# Nanobody mutants against a Corynebacterium glucosyl-3-phosphoglycerate synthase

The target was glucosyl-3-phosphoglycerate synthase from Corynebacterium.

Target sequence, possibly one domain of the protein: MISVVIPALNEQDTVADVVALALRSSAEEVIVIDADSTDATAQRASQAGARVVNWRDAHPLPPKKGKGESLWRGVQVARGDVVVFLDADLSQVHPEIVEILTQPFADPKVQLVKANYSRPMADGSEGGRVTALLARPLLKLCVPELAHVRQPLGGEYAIRRETALRLAFISDYGVEVGLLIDVARAFGPEAIAEVEAGVRTHRNRSVKELEHTAEQVAATILGRVGYPGIALEQREPVEGEAPDQSTDFRPDAAGFGKDKGAACSQ

Starting nanobody, numbered sequentially along the chain: QVQLVESGGGLVQPGGSLRLSCVDSRSISDILSRNWYRQAPGKERELVAALFITGVTYYADSVKGRFTISRDNAKNTVYLQMRDLKPEDTAVYYCNLLSDSSSGGSPWGQGTQVTVSS

Structure prediction before any mutation:
């Protein structure tokens, strides 16, 4: 059973098309988590046929700010064994993205599937600047077993729901890289599959938005590898503690955890 | 409008146990979670536990390991089993519901008083 979860905040221009794409897929449910949009986002998602849940109604705790909060809430109300995350601001994406992201789960060892794609921007500038200039270099230094991941911050990915319920969620833009690191730590890097998804476009981001994203991503990577003084805004696992089992993964080699040291720490 | 009715509170000594009950007469599929809150004098109401329709549970850190939320579908009742009670658990306990078609949860009932004192 496949659930699509779409975090949405003020994306009235694109959300209906993303919902329509998801409804044409093999997914059994399409959930939009609306983070108190002030525009027509919720109405247009509902008219397109999605199950729209305001984030305040998805969990009895008051919401924290950020995309990761919506994803954390979405995983809890989803009924599927596999959850596919799609951003609400997509203007172009592979029409079979849900199938591409879910096929690798035929292998029971796969826990998380990332989409690989190019990210051109409408004005001709290069997209993915935080990925290229911060996330990938920092992963290469601090989490080398993930150095090969091309889109560590990409918002189109899938995860087993049971695993997601046992992971911490960074409340804002660090959530993608946080989940990636935590899955690699708990199950090994081979539990992460990558699939080719062509070209992905979304709305342009301001320099201020990119700075905020970069700060969140850096804090997430450094905090996960045990750098002192990093305070993370996150939701703790819903069920038990995050899976961190030495028999299934080599935490000593990767430097994860407080007592392991990372390649870039101390 | 369906009113949730809480019961099972009382006076107990530290380390004691109580089981709170909340009767819910609604039987509709749009309910996402059934929740227990508490409010101590002079404090804001806080979430204690939640039981999602999917079977997922949530507990506040202050009660994790001591409190258990459960449901009896035959009686349309949600329970809060409280064990190893402490003076800081003294509060009025309320239940409510969340649904995907409503904002903020159901109207509050009168609650049930739990007092933990030696």
């Amino acid at each position: 059973m496949i659930s699509v979860v779409i975090p949405a905040l003020n994306e009235q221009d694109t959300v209906a098309d993303v919902v329509a794409l998801a409804l044409r897929s093999s997914a059994e449910e399409v959930i939009v988590i609306d983070a108190d949009s002030t525009d027509a986002t919720a109405q247009r998602a509902s008219q397109a046929g999605a199950r729209v849940v305001n984030w305040r109604d998805a969990h009895p705790l008051p919401p924290k700010k950020g995309k990761g909060e919506s994803l954390w809430r979405g995983v809890q109300v989803a009924r599927g064994d596999v959850v596919v995350f799609l951003d609400a601001d997509l203007s172009q994406v592979h029409p079979e993205i849900v199938e591409i992201l879910t096929q690798p789960f035929a292998d029971p060892k796969v826990q998380l599937v990332k989409a690989n794609y190019s990210r051109p921007m409408a004005d001709g500038s290069e997209g993915g600047r935080v990925t290229a200039l911060l996330a990938r270099p920092l992963l290469k230094l601090c989490v080398p077993e993930l150095a090969h991941v091309r889109q560590p911050l990409g918002g189109e990915y899938a995860i087993r729901r049971e695993t997601a319920l046992r992971l911490a969620f960074i409340s804002d833009y660090g959530v993608e890289v946080g989940l990636l690191i935590d899955v690699a730590r708990a199950f090994g890097p081979e539990a992460i599959a990558e699939v080719e998804a062509g070209v992905r476009t979304h709305r342009n981001r301001s320099v201020k938005e990119l700075e905020h994203t970069a700060e969140q991503v850096a804090a997430t990577i450094l905090g996960r590898v045990g750098y002192p003084g990093i305070a993370l805004e996150q939701r703790e696992p819903v069920e038990g503690e995050a899976p961190d089992q030495s028999t299934d993964f080599r935490p000593d080699a990767a430097g994860f955890g407080k007592d392991k040291g990372a390649a870039c720490s101390q | 409008q369906v009113q949730l009715v809480e019961s099972g509170g009382g006076l107990v000594q530290p380390g004691g146990s109580l089981r709170l009950s909340c009767v819910d007469s609604r039987s509709i599929s749009d309910i996402l979670s059934r929740n227990w809150y508490r409010q101590a004098p002079g404090k804001e109401r806080e979430l204690v536990a939640a039981l999602f329709i999917t079977g997922v549970t949530y507990y506040a850190d202050s009660v994790k390991g001591r409190f258990t939320i459960s449901r009896d579908n035959a009686k349309n009742t949600v329970y809060l089993q409280m064990r190893d009670l402490k003076p800081e658990d003294t509060a009025v306990y309320y239940c409510n519901l969340l649904s995907d078609s409503s904002s903020g949860g159901s109207p509050w009932g009168q609650g049930t008083q739990v007092t933990v004192s030696s």

All structures and binding effects described here were predicted by computation, and none is an experimental result.

## CDR1 and the surrounding contacts

The first mutant carried arginine in place of Asn35 in CDR1 and isoleucine in place of Leu98 in CDR3. It ranked far lower than the starting nanobody, which remained the current lead. Both original residues had rested against the target's Pro60, with Leu98 also reaching Asp57 and His59, whereas the mutant could not be placed reliably on the target. A long cation or a β-branched side chain may have crowded this patch, but the swaps could not be judged separately.

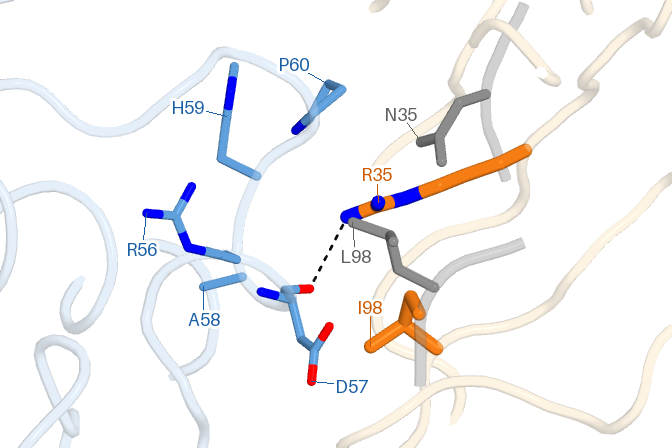
Arginine in place of Asn35 and isoleucine in place of Leu98 near target Arg56, Asp57, Ala58, His59 and Pro60, with old side chains gray, new ones orange and target residues blue. In every panel, a dashed line is a polar contact in that particular model; only those that persist from model to model count as bonds in the text.

With glycine in place of Leu32 in CDR1 and aspartate in place of Gly104 in CDR3, the modelled interface deteriorated. Leu32 had grazed the target's Arg51, Val53, Asp57, Ala58 and Val77, contacts that glycine did not keep. Position 104 made no lasting contact in either form. The binder's framework Tyr37 also lost its hydrogen bond to the backbone of target Pro60, suggesting a small shift in fit that either swap could have caused.

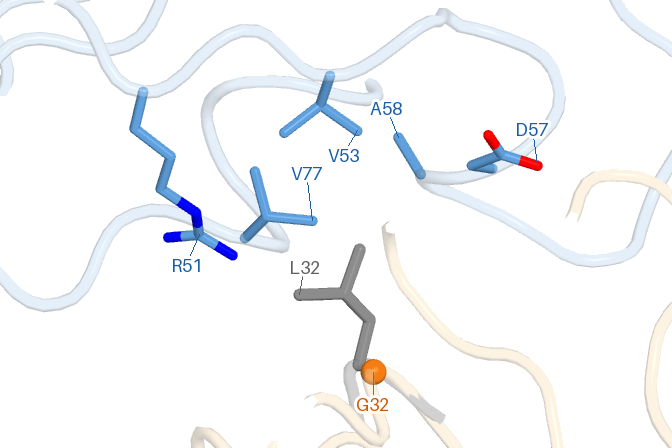
Glycine in place of Leu32, with target Arg51, Val53, Asp57, Ala58 and Val77.

Glycine in place of Asn35, combined with valine in place of Thr54 in CDR2, ranked much lower than the current lead. Thr54 had formed hydrogen bonds with the target's Gln76 backbone and with Arg161. Valine has a similar shape but no hydroxyl, and glycine leaves no side chain to meet target Pro60. Either loss might explain why no dependable binding arrangement emerged.

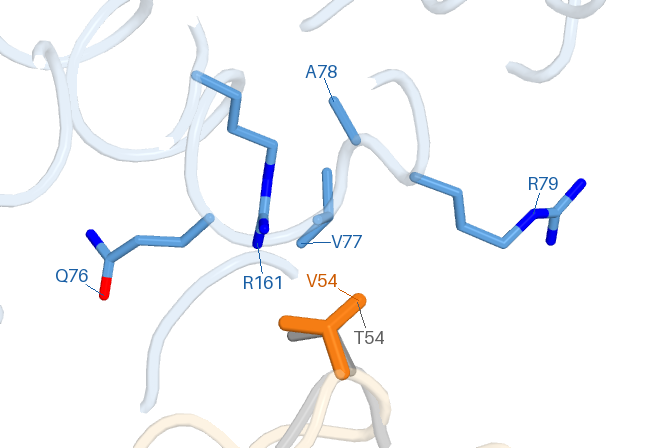
Valine in place of Thr54, overlaid on the earlier design's pose, with target Gln76, Val77, Ala78, Arg79 and Arg161.

## The CDR3 loop

A single swap in CDR3, glycine in place of Ser106, made the modelled interface deteriorate sharply. The serine had no persistent contact with the target, yet without it the position of the whole nanobody became uncertain. Direct contacts did not explain this, although glycine's extra backbone freedom may have loosened the loop.

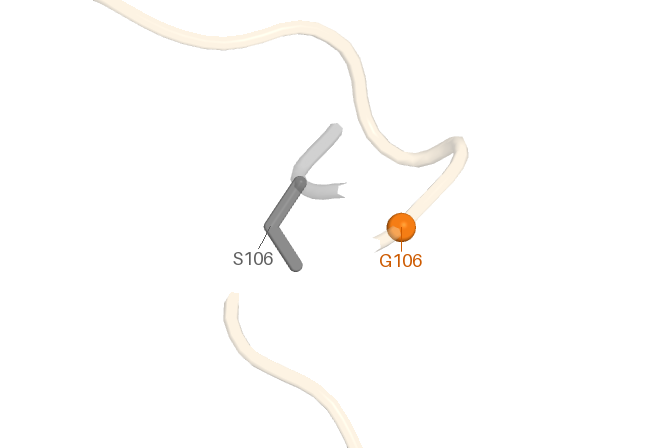
Glycine in place of Ser106, with no target residue near enough to show.

The mutant with glycine in place of Ser101, in the same loop, ranked lower. Neither residue engaged the target consistently. Any cost was therefore probably indirect, perhaps through the shape of the loop beside the binder's Asp100, which formed a salt bridge with target Arg51.

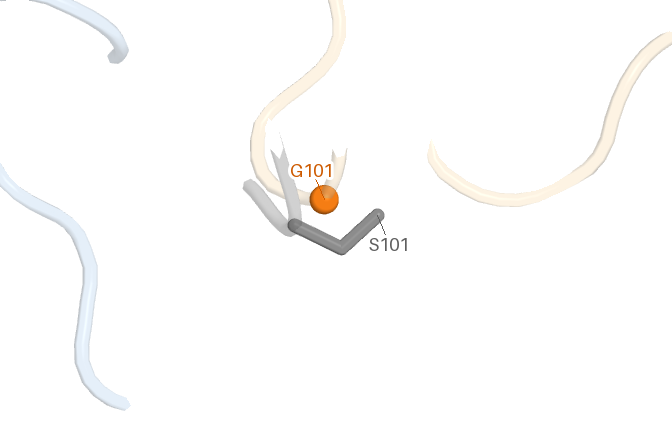
Glycine in place of Ser101, with no target residue within drawing range.

## The face over the target's His59–Leu61 loop

Phenylalanine in place of Tyr58 in CDR2 was paired with leucine in place of Gly104, and the modelled interface deteriorated. The new ring lay against the target's His59 and Leu61 just as tyrosine had, while Leu104 found no stable partner. The hydrogen bond from the binder's Tyr37 to target Pro60 disappeared. The missing hydroxyl could not be separated from the added bulk in CDR3 as a cause.

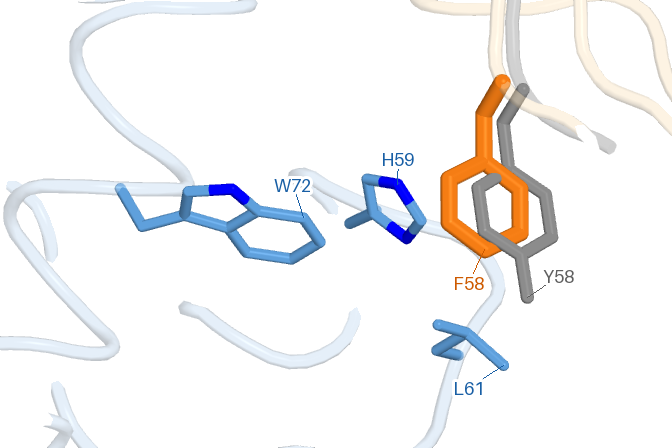
Phenylalanine in place of Tyr58, with target His59, Leu61 and Trp72.

The next mutant, with phenylalanine in place of Leu32 and serine in place of Tyr58, ranked below the current lead. Phe32 settled against the target's Ala58 and Val77, but Ser58 was too short to retain the contacts with His59 and Leu61. Elsewhere, the binder's Phe52 gained contact with target Pro60, and its Ser102 gained a hydrogen bond to target Asp57. The binder's Thr54 lost its bond to the Gln76 backbone, and Leu98 came away from Asp57. These losses apparently outweighed the gains.

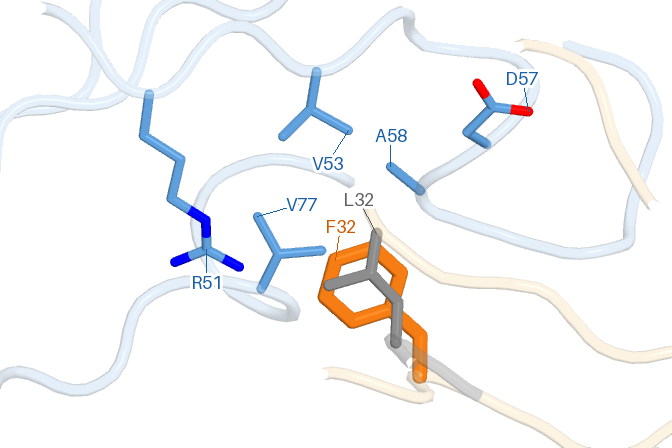
Phenylalanine in place of Leu32, with target Arg51, Val53, Asp57, Ala58 and Val77.

Introducing valine in place of Ala50 in CDR2 and aspartate in place of Leu98 lowered the ranking. Both original residues had touched the target's Pro60, but the mutant docked differently, with Val50 against target Lys140 and Asp98 forming salt bridges to Arg136 and Lys140. A carboxylate would be a poor match for a site between a proline ring and the target's acidic Asp57, which may have favored the move, although the larger valine could also have contributed.

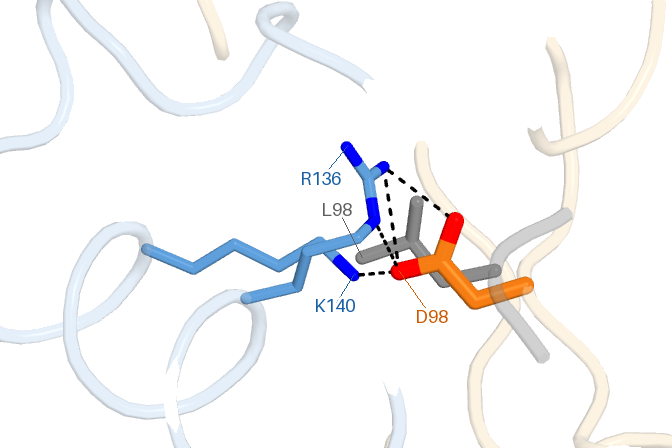
Aspartate in place of Leu98 beside target Arg136 and Lys140, with the earlier binder overlaid on the mutant's pose.

Isoleucine in place of Asn35, with no other swap, ranked far lower. It still touched the target's Pro60, but the binder's Tyr37 lost its hydrogen bond to that residue's backbone, and its Asp100 no longer lay against target Val53. A hydrophobic side chain might seem a natural partner for proline, yet this branched one appeared to disturb the neighboring contacts.

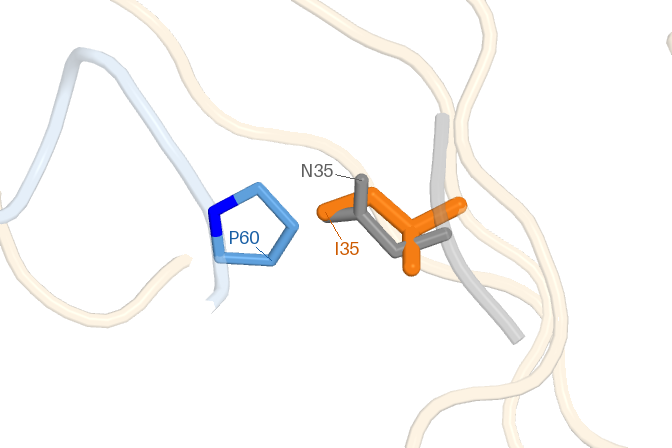
Isoleucine in place of Asn35, with target Pro60.

The modelled interface also deteriorated greatly with glutamate in place of Asn35. Where asparagine had met the target's Pro60, the mutant gave no trustworthy complex at all. Taken with the arginine, glycine and isoleucine mutants, this suggested a need for a compact, neutral, polar side chain, though only isoleucine and glutamate were tested alone.

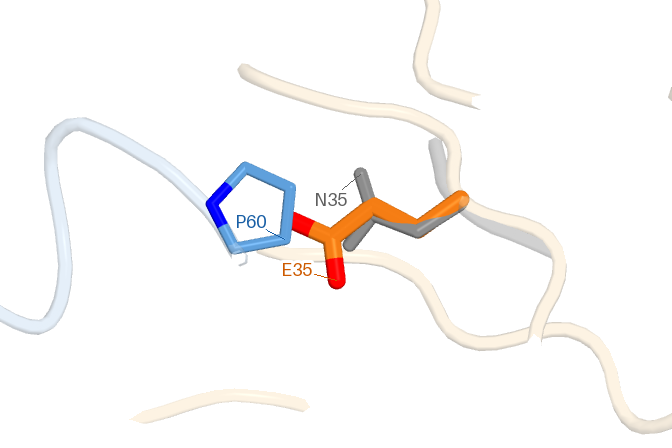
Glutamate in place of Asn35, overlaid on the earlier design's pose, with target Pro60.

## CDR3 along the target's Arg51 and Asp57

Arginine in place of Ser102 in CDR3 ranked lower than the current lead. The serine had only brushed the target's Asp57, and arginine formed no lasting contact despite its complementary charge. The binder's Phe52 gained contact with target Pro60, while its Tyr37 lost the hydrogen bond there. The long side chain may have been poorly oriented for a salt bridge.

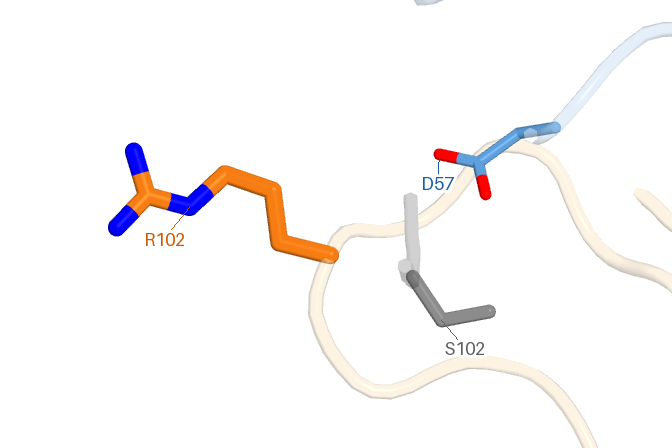
Arginine in place of Ser102, with target Asp57.

A steep fall in rank followed from glutamine in place of Ser99, also in CDR3. Both residues made only glancing contact with the target's Asp57, but the adjacent binder residue, Asp100, lost its contact with target Val53. The larger side chain may have displaced the loop, although so small a change in contacts hardly accounted for the size of the effect.

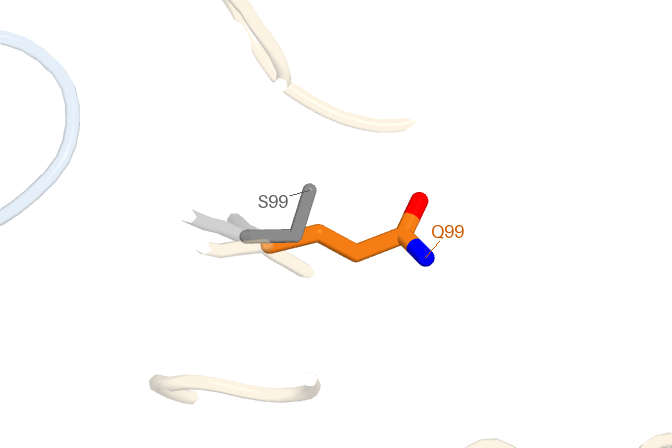
Glutamine in place of Ser99, with no target residue close enough to appear.

When valine in place of Tyr58 was combined with asparagine in place of Ser103 in CDR3, the modelled interface deteriorated severely. Tyr58 had covered the target's His59 and Leu61, and Ser103 had lightly touched Asp57, but the mutant's placement was too uncertain to assign contacts. Loss of the aromatic surface was a plausible cause, though not one isolated by this pair.

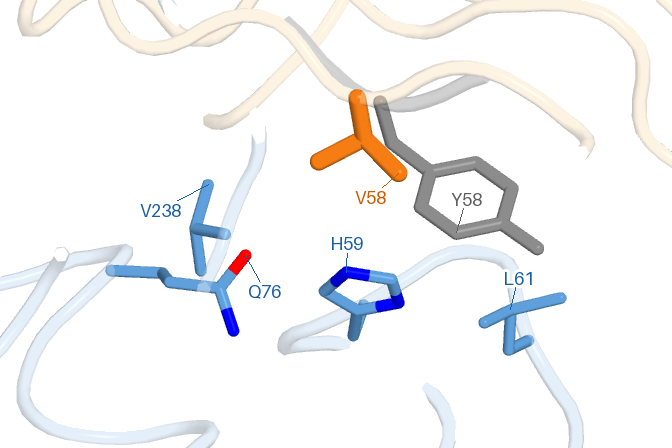
Valine in place of Tyr58, with target His59, Leu61, Gln76 and Val238.

With asparagine in place of Asp30 in CDR1 and glutamate in place of Asp100 in CDR3, the modelled interface improved. This mutant became the current lead, and both swaps were carried forward. Glu100 kept the salt bridge to the target's Arg51 and the contact with Val53, both on a strand, while position 30 had no regular partner before or after. The extra methylene may have let the carboxylate meet Arg51 more comfortably, but the unchanged contacts did not show which swap mattered.

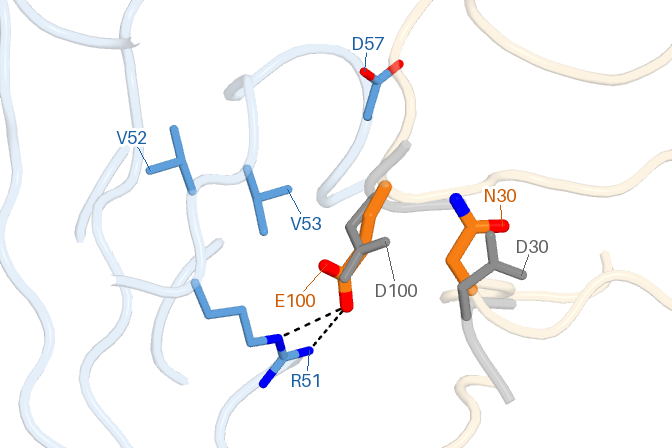
Glutamate in place of Asp100 and asparagine in place of Asp30, with target Arg51, Val52, Val53 and Asp57.

## The CDR2 side of the interface

Aspartate in place of Ile53 in CDR2, together with glycine in place of Ser103, ranked higher still, and both swaps passed into the current lead. The binder's Ile53 had made no sustained contact, whereas aspartate formed a salt bridge with Arg79 in a target loop. Gly103 replaced serine's marginal contact with a backbone hydrogen bond to target Asp57, perhaps because glycine let the chain turn closer. Each swap added a polar interaction, so neither could be given sole credit.

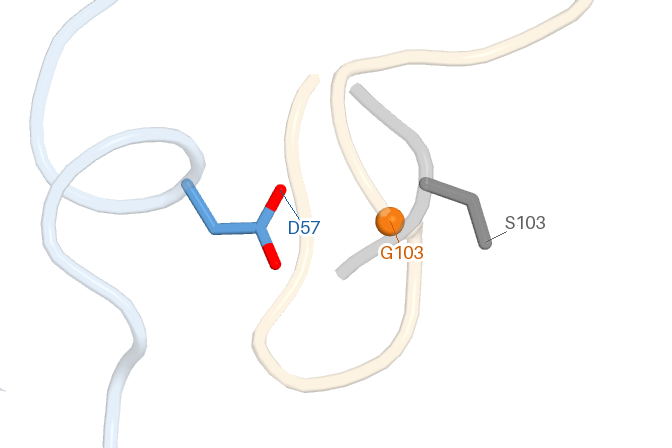
Glycine in place of Ser103, with target Asp57.

Leucine in place of Phe52 in CDR2 improved the modelled interface and was retained. Phenylalanine had lain against the target's His59 and Val77, while leucine kept His59 and met Gln76 instead. The binder's Thr54 gained contact with target Arg79, and its Leu32 lost contact with Val77. The smaller hydrophobic side chain may have allowed CDR2 to sit more snugly against the end of the target helix bearing Gln76.

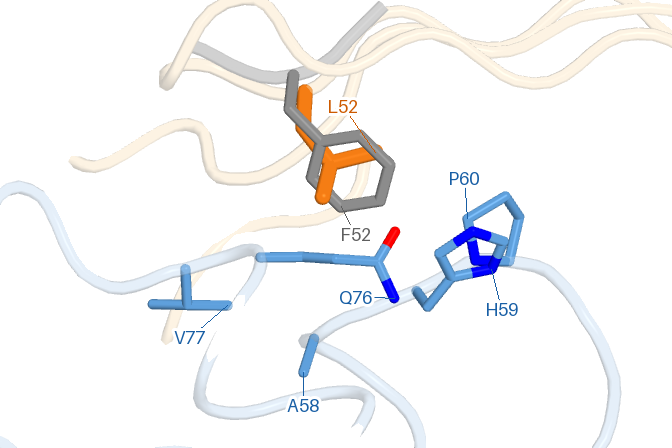
Leucine in place of Phe52, with target Ala58, His59, Pro60, Gln76 and Val77.

## The resulting complex

The best design overall carried Asn30, Leu52, Asp53, Glu100 and Gly103. It ranked far higher than the starting nanobody, and its interface was predicted with confidence.

Final sequence: QVQLVESGGGLVQPGGSLRLSCVDSRSISNILSRNWYRQAPGKERELVAALLDTGVTYYADSVKGRFTISRDNAKNTVYLQMRDLKPEDTAVYYCNLLSESSGGGSPWGQGTQVTVSS

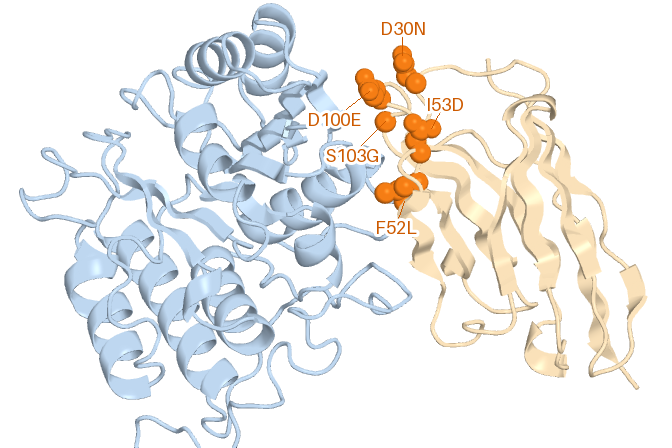
The whole final complex, with the target pale blue, the binder pale orange and side chains that differ from the start shown as orange spheres.

## What the target wants from a binder

The predictions favored a close, largely uncharged surface over the target's His59, Pro60 and Leu61. The binder supplied this through Asn35, framework Leu47, Ala50, Leu52, Tyr58 and Leu98. Asparagine was preferred at position 35, and leucine over phenylalanine at 52. Keeping Ala50, Tyr58 and Leu98 also looked prudent, although they were changed only in paired swaps. The hydrogen bond from the binder's Tyr37 vanished in several lower-ranked mutants, but it was not among the final contacts either and so did not appear essential.

Around this core, the models favored acidic binder residues facing target arginines: Asp53 for Arg79 and Glu100 for Arg51. The binder's Thr54 provided hydrogen bonds to target Gln76 and Arg161, and its Val56 lay against Gln76, Leu165 and Val238. The target's Asp57 was touched by the binder's Leu32 and hydrogen-bonded by small CDR3 residues, namely Ser102 and the backbones of Gly103 and Gly104.

The predictions argued against charge or branched bulk at binder position 35, glutamine at 99, arginine at 102, and glycine at 101 or 106. With less certainty, because the swaps were paired, they also disfavored a charge at 98, removal of the hydroxyl at 54 and side chains at 104.